# Interface mutations in a minibinder against a HEPN domain protein

The target is a MAE-28990/MAE-18760-like HEPN domain-containing protein from Gammaproteobacteria.

Target sequence: MNQEAFLLKVSKALSGCQMVEMELKIYLGMSCDLVRKRLGERLPFNLDASNFENMALERLIHTFKQFNNNAELQKKLVAFKNERNFLAHNAISNCTDRHNGFQEWDALKLDDRLQQLEQVSAELFREIHAESGKFMGYLYFEDAINNS

Starting binder sequence: GKQQKFEEMKQYLRDFKQAMKDAGITSKEDIKKIKRFVGAYFLFHIFRQEPSGDQIAELFDLHDAL

The two are predicted to dock like this:
């Protein structure tokens, strides 16, 4: 695998990871909006999307566990974070090591794992996005959902 | 194919615009939150479908019009 092909595969995997992080933030923001809507004037609730924008993936996942009961998805997210951390460290090091240069054998060892990380990120994005979509319906489209 | 997914993404944006209109959603804050949710969907597909620059521009125009 040459350096250009490896960089593309790394970019696709990391873009997938960033999409999962963004979707976690959307999920948490909407979860907070739904809680606030249901509490009304009974109790002030000041958590919103801004509280999650600067959280790292590990903190986002730990917070996500407080807002759902999907143990299987939670387990997948933890494994995903561990794989992203391993691959980001090892793949970026191979592309940016000016002393040792690009190593084709190291890239080949990571090839399947990078492809799997991208595929897993797409699956996770779709699962979380579907849950956020339910909140979107409850927040903004409740009458349209009931009439459809 | 890639062209079919692009047309699906455009229709998704048009359907969402119509749904927002039908629901009477006029608050700028509510519109911004909806645009972020919908934007995540189309960005996800952009990274996977690798559309042309013209296709990307068309999707951004539809998203801006929400």
């Amino acid at each position: 695998m040459n350096q250009e092909a490896f960089l593309l595969k790394v970019s696709k995997a990391l873009s997938g990871c960033q999409m999962v992080e963004m979707e976690l933030k959307i999920y948490l923001g909407m979860s907070c909006d739904l809680v606030r809507k249901r509490l009304g004037e009974r109790l002030p609730f000041n958590l919103d999307a801004s509280n999650f924008e600067n959280m790292a993936l590990e903190r986002l996942i730990h917070t996500f566990k407080q807002f759902n009961n999907n143990a299987e998805l939670q387990k997948k997210l933890v494994a995903f974070k561990n794989e992203r951390n391993f691959l980001a460290h090892n793949a970026i090091s191979n592309c940016t090591d000016r002393h040792n240069g690009f190593q084709e054998w190291d890239a080949l060892k990571l090839d399947d794992r990078l492809q799997q990380l991208e595929q897993v990120s797409a699956e996770l994005f779709r699962e979380i996005h579907a849950e956020s979509g339910k909140f979107m319906g409850y927040l903004y489209f409740e009458d349209a959902i009931n009439n459809s | 194919g890639k062209q079919q997914k692009f047309e699906e993404m455009k229709q998704y944006l048009r359907d969402f615009k119509q749904a927002m209109k039908d629901a009477g959603i006029t608050s700028k804050e509510d519109i911004k939150k909806i645009k972020r949710f919908v934007g995540a969907y189309f960005l996800f597909h952009i990274f996977r479908q690798e559309p042309s620059g013209d296709q990307i521009a068309e999707l951004f125009d539809l998203h801006d019009a929400l």

All structures and effects on binding described here are computed, not measured.

## Lys33Ala

In the starting binder, which serves as the working design, Lys33 of helix 2 forms a salt bridge with target Asp33 and lies near the like-charged target Arg36. With alanine here, predicted affinity decreases sharply, and the binder has no reliable placement. Losing the salt bridge and the long side chain probably outweighs any relief from repulsion.

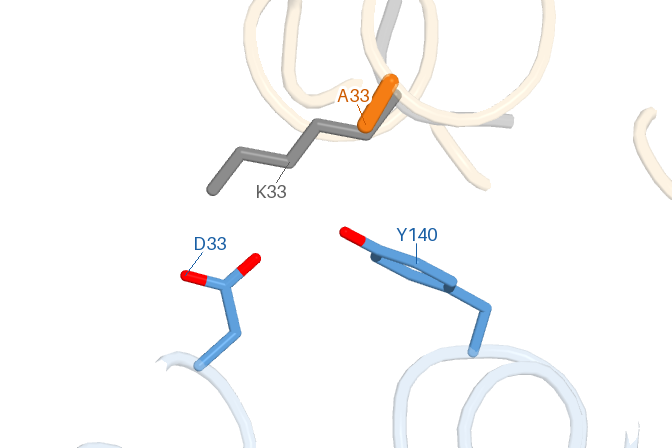
Lys33Ala overlaid on the working design's pose, with the old side chain gray, the new one orange, and target Asp33 and Tyr140 blue. Throughout, dashed lines are the polar contacts of just the one model drawn; the text counts only contacts that most of the models share.

## Met20Tyr

Binder Met20, in helix 1, only grazes target Phe141. The tyrosine variant is predicted to bind much worse, and its position on the target is uncertain. So slight a contact hardly explains this, though a rigid ring might disturb the binder's own packing.

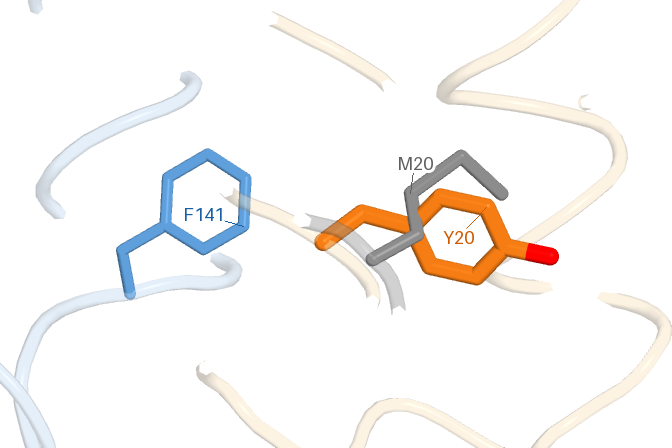
Met20Tyr beside target Phe141.

## Phe37Ser + Phe44Tyr

Two rings on binder helix 2 change together: Phe37, which rests against target Met30, His129, Ser132, Gly133 and Met136, and Phe44, which meets target Ala122, Phe125 and Arg126. By the model, this variant is far less likely to bind. No dependable complex emerges. Serine would leave a broad surface uncovered, but either mutation could contribute.

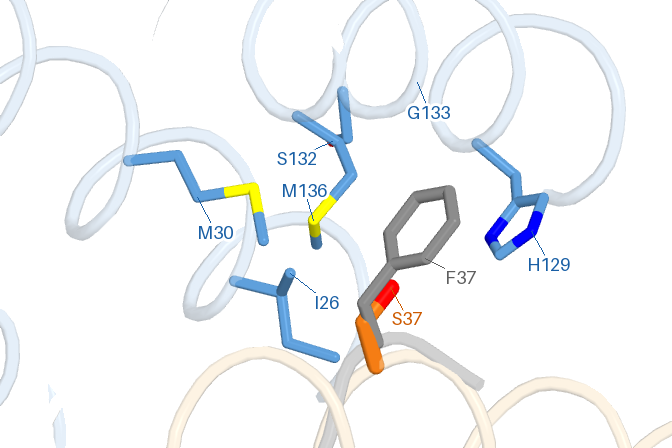
Phe37Ser on the working design's pose, among target Met30, His129 and Met136.

## Phe37Tyr

This mutation adds a hydroxyl to the binder ring lying against target Met30 and the stretch from His129 to Met136. Predicted affinity is essentially unchanged, and the working design keeps phenylalanine. Tyrosine preserves the packing and adds hydrogen bonds to target His129 and to the backbone of His129 and Gly133. These may merely repay the cost of taking a hydroxyl out of water.

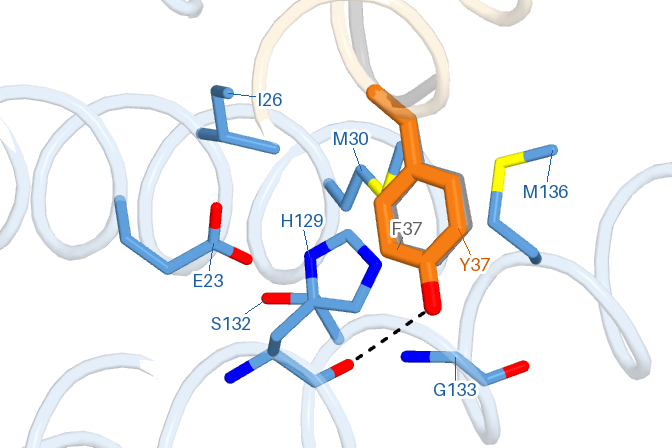
Phe37Tyr with target Met30, His129, Gly133 and Met136.

## Arg36Gly

Arg36 of binder helix 2 lies against target Ile26 and pairs with the charge of target Glu53. Glycine is expected to hurt greatly, and the bound arrangement becomes unclear. Removing the side chain presumably forfeits both contacts, and glycine's flexibility may also weaken the helix.

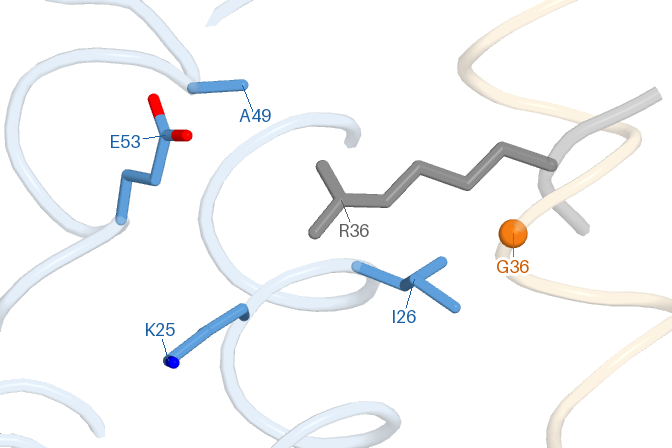
Arg36Gly near target Ile26 and Glu53.

## Ile25Trp

From the loop between the binder's first two helices, Ile25 touches target Phe141. Tryptophan makes binding much less likely in the model, which cannot settle on a complex. The large indole may not fit a space suited to a compact, branched side chain.

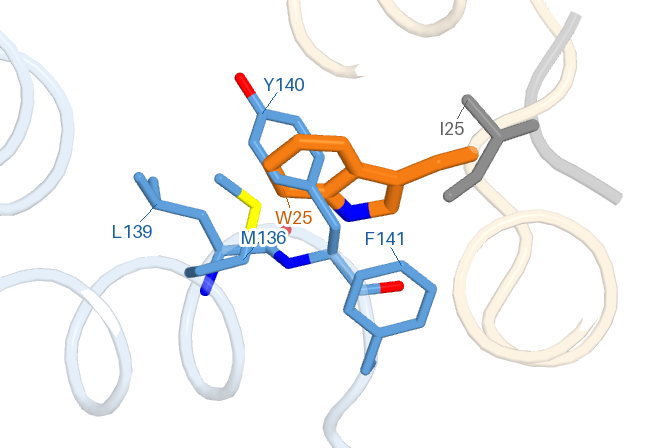
Ile25Trp superimposed on the working design's pose, beside target Tyr140 and Phe141.

## Phe37Ile + Phe47Leu

Aliphatic side chains replace two rings of binder helix 2: Phe37, on the target patch around Gly133, and Phe47, against target Ser15 and Met19. Predicted affinity falls steeply, leaving no trustworthy view of the new contacts. Hydrophobicity alone may not substitute for a flat ring, although the two effects cannot be separated.

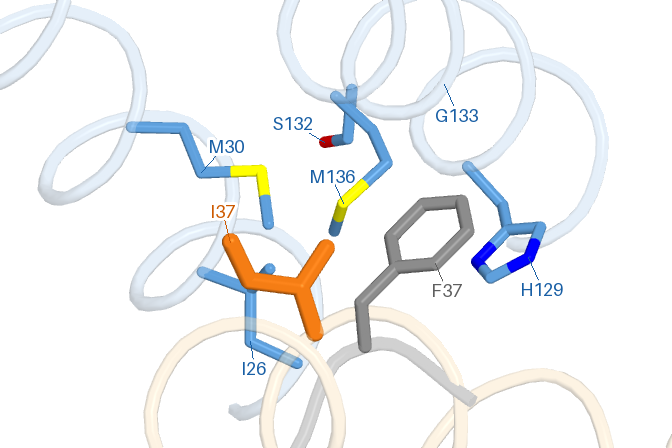
Phe37Ile on the working design's pose, facing target His129, Gly133 and Met136.

## Asp30Arg

This mutation reverses the charge of binder Asp30, which sits against target Tyr140 early in helix 2. The variant is predicted to bind far worse and cannot be placed with confidence. One possibility is that arginine crowds Tyr140; another is that it repels the binder's own Lys33, a turn away.

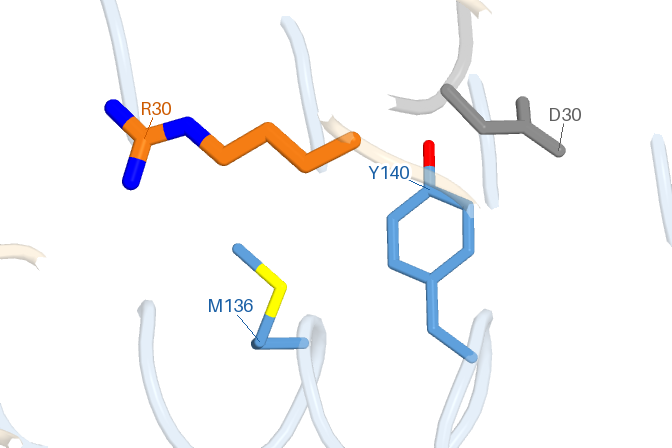
Asp30Arg overlaid on the working design's pose, near target Met136 and Tyr140.

## Ile34Leu + Phe44Tyr

In binder helix 2, Ile34 contacts target Met136 and Tyr140, while Phe44 covers target Ala122, Phe125 and Arg126. Together, leucine and tyrosine are expected to hurt severely. The model offers no reliable geometry to show which matters more, but even conservative changes can apparently upset the fit.

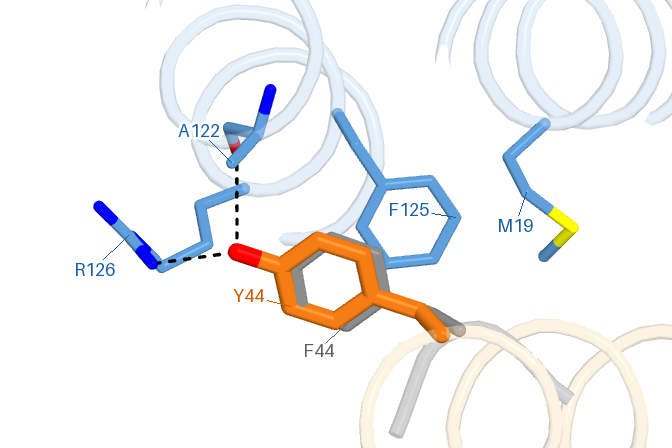
Phe44Tyr with target Met19, Ala122, Phe125 and Arg126.

## Phe44Gln

Here a flexible, polar amide replaces the binder ring that lies on target Ala122, Phe125 and Arg126. A large decrease in predicted affinity follows, with no well-defined complex. Glutamine is probably a poor cover for this largely nonpolar surface.

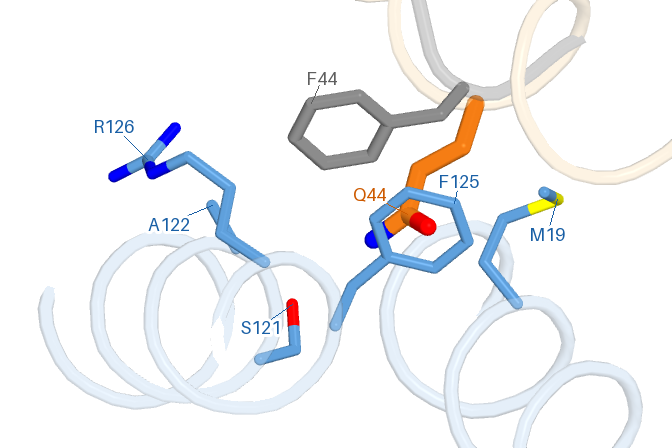
Phe44Gln on the working design's pose, beside target Ala122, Phe125 and Arg126.

## Arg36Tyr

Tyrosine takes the place of binder Arg36, the partner of target Ile26 and Glu53. The model finds binding far less likely and leaves the docking unresolved. Since neither glycine nor a bulky ring substitutes, the position probably needs arginine's reach and positive charge.

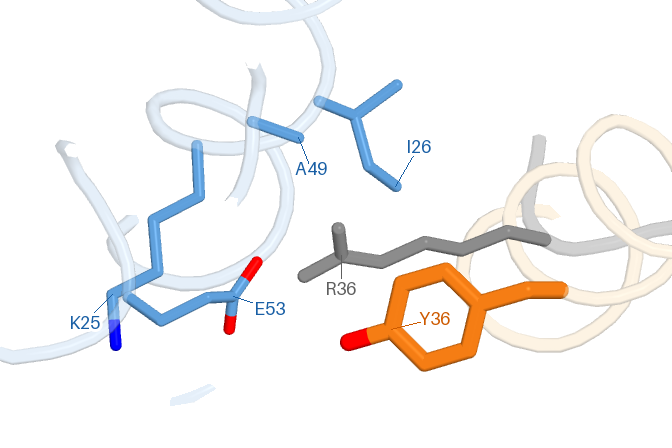
Arg36Tyr superimposed on the working design's pose, near target Ile26 and Glu53.

## Ala19Ile + Phe37Asn

Binder Ala19, in helix 1, makes only glancing contact with target Phe141, whereas Phe37 is seated among target Met30, His129 and Met136. With isoleucine and asparagine, the design is predicted to bind much worse. Its contacts are uncertain. Trading the ring for a small polar group is a plausible cause, but crowding at position 19 cannot be excluded.

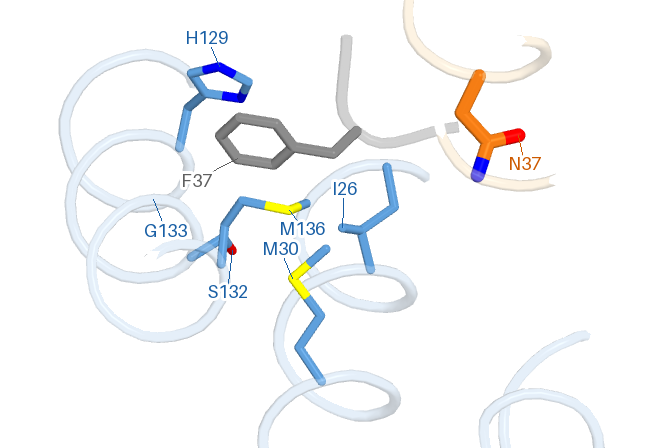
Phe37Asn on the working design's pose, among target Met30, His129 and Met136.

## Phe44His

Histidine offers a smaller, more polar ring where binder Phe44 meets target Ala122, Phe125 and Arg126. Predicted affinity decreases greatly, and no convincing bound structure results. Taken with glutamine, this suggests that the site needs a nonpolar surface and that aromaticity is not enough.

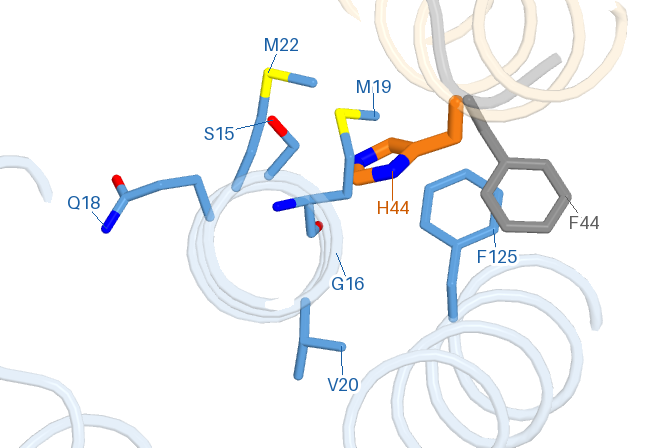
Phe44His overlaid on the working design's pose, with target Met19, Met22 and Phe125.

## Tyr12Arg + Phe37Leu

Tyr12 of binder helix 1 has no persistent contact with the target, while Phe37 covers the patch around target Gly133. Changing them to arginine and leucine is expected to hurt badly. The binder's placement becomes unreliable. Leucine may fill the patch poorly, or arginine may disturb the binder's fold.

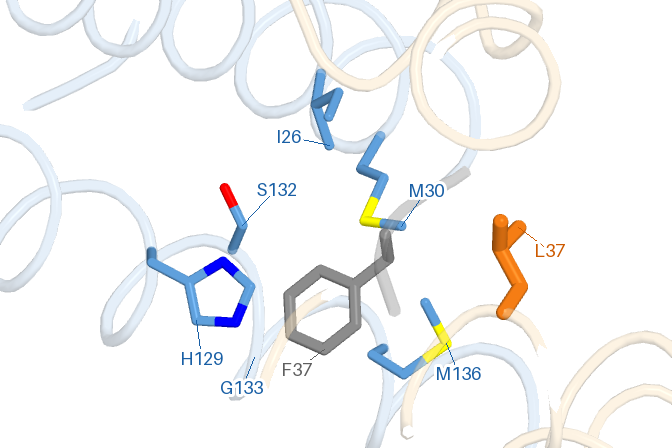
Phe37Leu on the working design's pose, facing target Met30, Gly133 and Met136.

## Phe44Tyr

The binder ring against target Ala122, Phe125 and Arg126 now gains a hydroxyl with no accompanying mutation. This variant is predicted to bind worse than the working design, which is still the starting sequence. Tyrosine keeps those neighbours and adds a hydrogen bond to Arg126, which perhaps fails to offset partial burial of a polar group. The loss is milder than in the double variants containing Phe44Tyr, suggesting that Phe37Ser and Ile34Leu each add harm there.

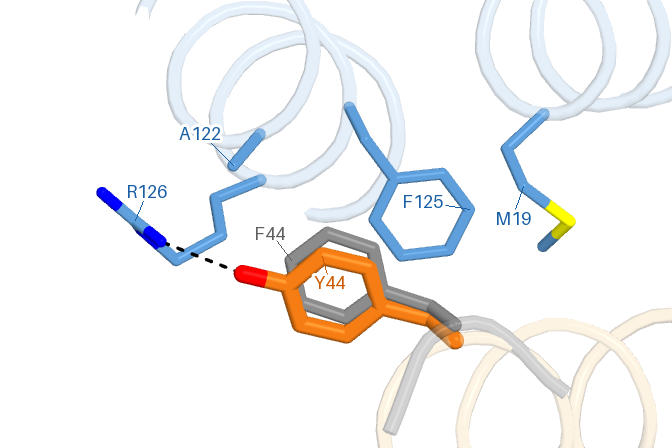
Phe44Tyr against target Ala122, Phe125 and Arg126.

## Phe47Trp

Near the end of binder helix 2, Phe47 touches target Ser15 and Met19. With tryptophan, predicted affinity increases greatly, and this variant becomes the working design.

Trp47 retains those contacts and extends to target Lys12, Gly16, Glu118 and Ala122. Its backbone hydrogen-bonds to target Lys12, and it also forms a hydrogen bond to that residue's backbone. Next to it, binder Arg48 gains a hydrogen bond to target Gln119. The larger ring probably fills room beside the small Gly16 and Ala122, bridging two target helices in a way that phenylalanine does not.

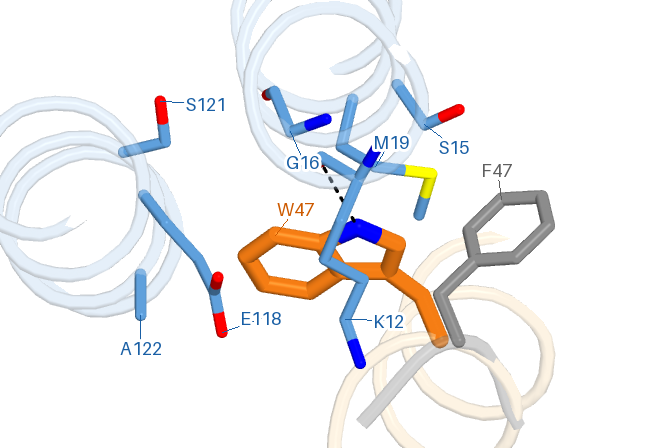
Phe47Trp among target Lys12, Ser15, Gly16, Met19, Glu118 and Ala122.

## Phe16Met + Tyr41Asn

Phe16 of binder helix 1 rests on target Met136 and Phe141, and Tyr41 of helix 2 on target His129. The double variant is predicted to bind better, so both mutations join Trp47 in the working design. Met16 and Asn41 touch the same residues as their predecessors, leaving the gain unexplained by contacts. Flexible methionine may settle more easily, but neither mutation can be credited alone.

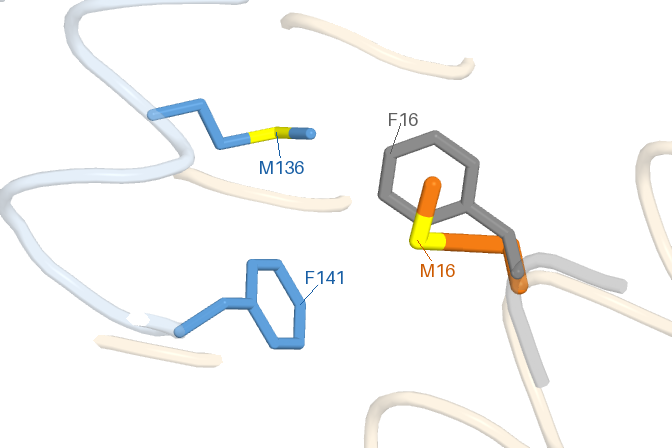
Phe16Met beside target Met136 and Phe141.

## Lys33Leu + Phe37Tyr

Leucine replaces binder Lys33, the salt-bridge partner of target Asp33, and tyrosine replaces Phe37 on the patch around target Gly133. By the model, binding is less likely, and neither mutation is kept.

Leu33 lies against target Met30, Asp33 and Tyr140, while Tyr37 maintains the ring's packing and hydrogen-bonds to target His129. Elsewhere, binder Ala19 gains contact with target Phe141 and binder Ile25 with target Tyr140, but binder Arg36 loses target Ile26. Because Phe37Tyr alone is neutral in the starting sequence, the missing salt bridge is the likelier cause, consistent with Lys33Ala.

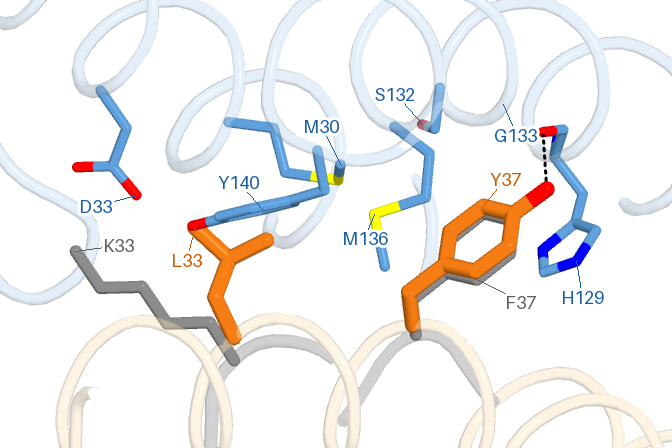
Lys33Leu + Phe37Tyr with target Met30, Asp33, His129 and Tyr140.

## Phe37Leu + Leu43Gly

Two side chains of binder helix 2 shrink: Phe37, on the patch around target Gly133, and Leu43, against target Met19 and Met22. Predicted affinity drops far below that of the working design, with no clear binding mode. Reduced packing at either site, or a helix loosened by glycine, could be responsible.

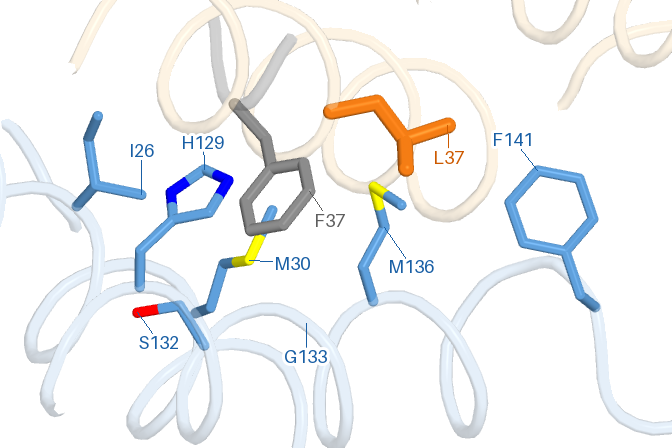
Phe37Leu superimposed on the working design's pose, near target Met30, His129 and Met136.

## Phe16Met + Tyr41Asn + Phe47Trp

The best design overall carries these three mutations. It has a confidently modelled interface and is predicted to bind far better than the starting binder.

Final binder sequence: GKQQKFEEMKQYLRDMKQAMKDAGITSKEDIKKIKRFVGANFLFHIWRQEPSGDQIAELFDLHDAL

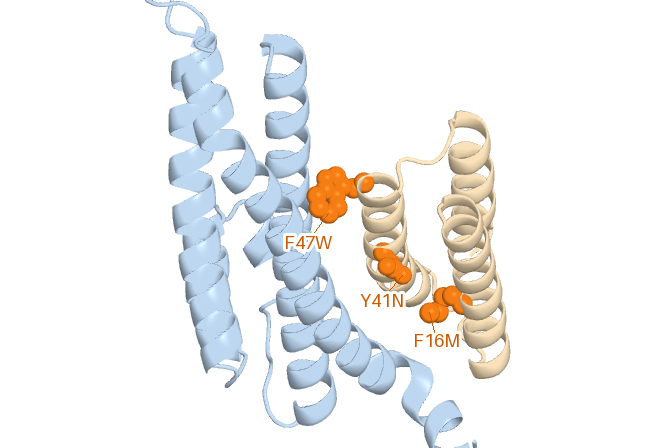
The final complex, with the target pale blue, the binder pale orange, and the side chains from Phe16Met + Tyr41Asn + Phe47Trp as orange spheres.

The predictions favor a row of aromatic side chains along binder helix 2. Position 47 does best with tryptophan, reaching from target Lys12 and Met19 across to Glu118 and Ala122. Position 44 prefers phenylalanine against target Phe125, over tyrosine and especially over histidine or glutamine. Position 37 accepts phenylalanine or tyrosine near target Gly133; every nonaromatic replacement fares much worse, though each comes with a second mutation.

Beside these rings, the model favors long, positive side chains, with binder Lys33 facing target Asp33 and binder Arg36 facing target Glu53. Around target Tyr140 and Phe141, it prefers the binder's Met20, Ile25 and Asp30 to the bulkier alternatives tried. Binder Met16 and Asn41 are supported only as a pair. The changes to avoid, on these predictions, are removing the salt bridges at binder positions 33 and 36, shrinking the central rings, and adding a polar group at position 44, even one that makes a hydrogen bond.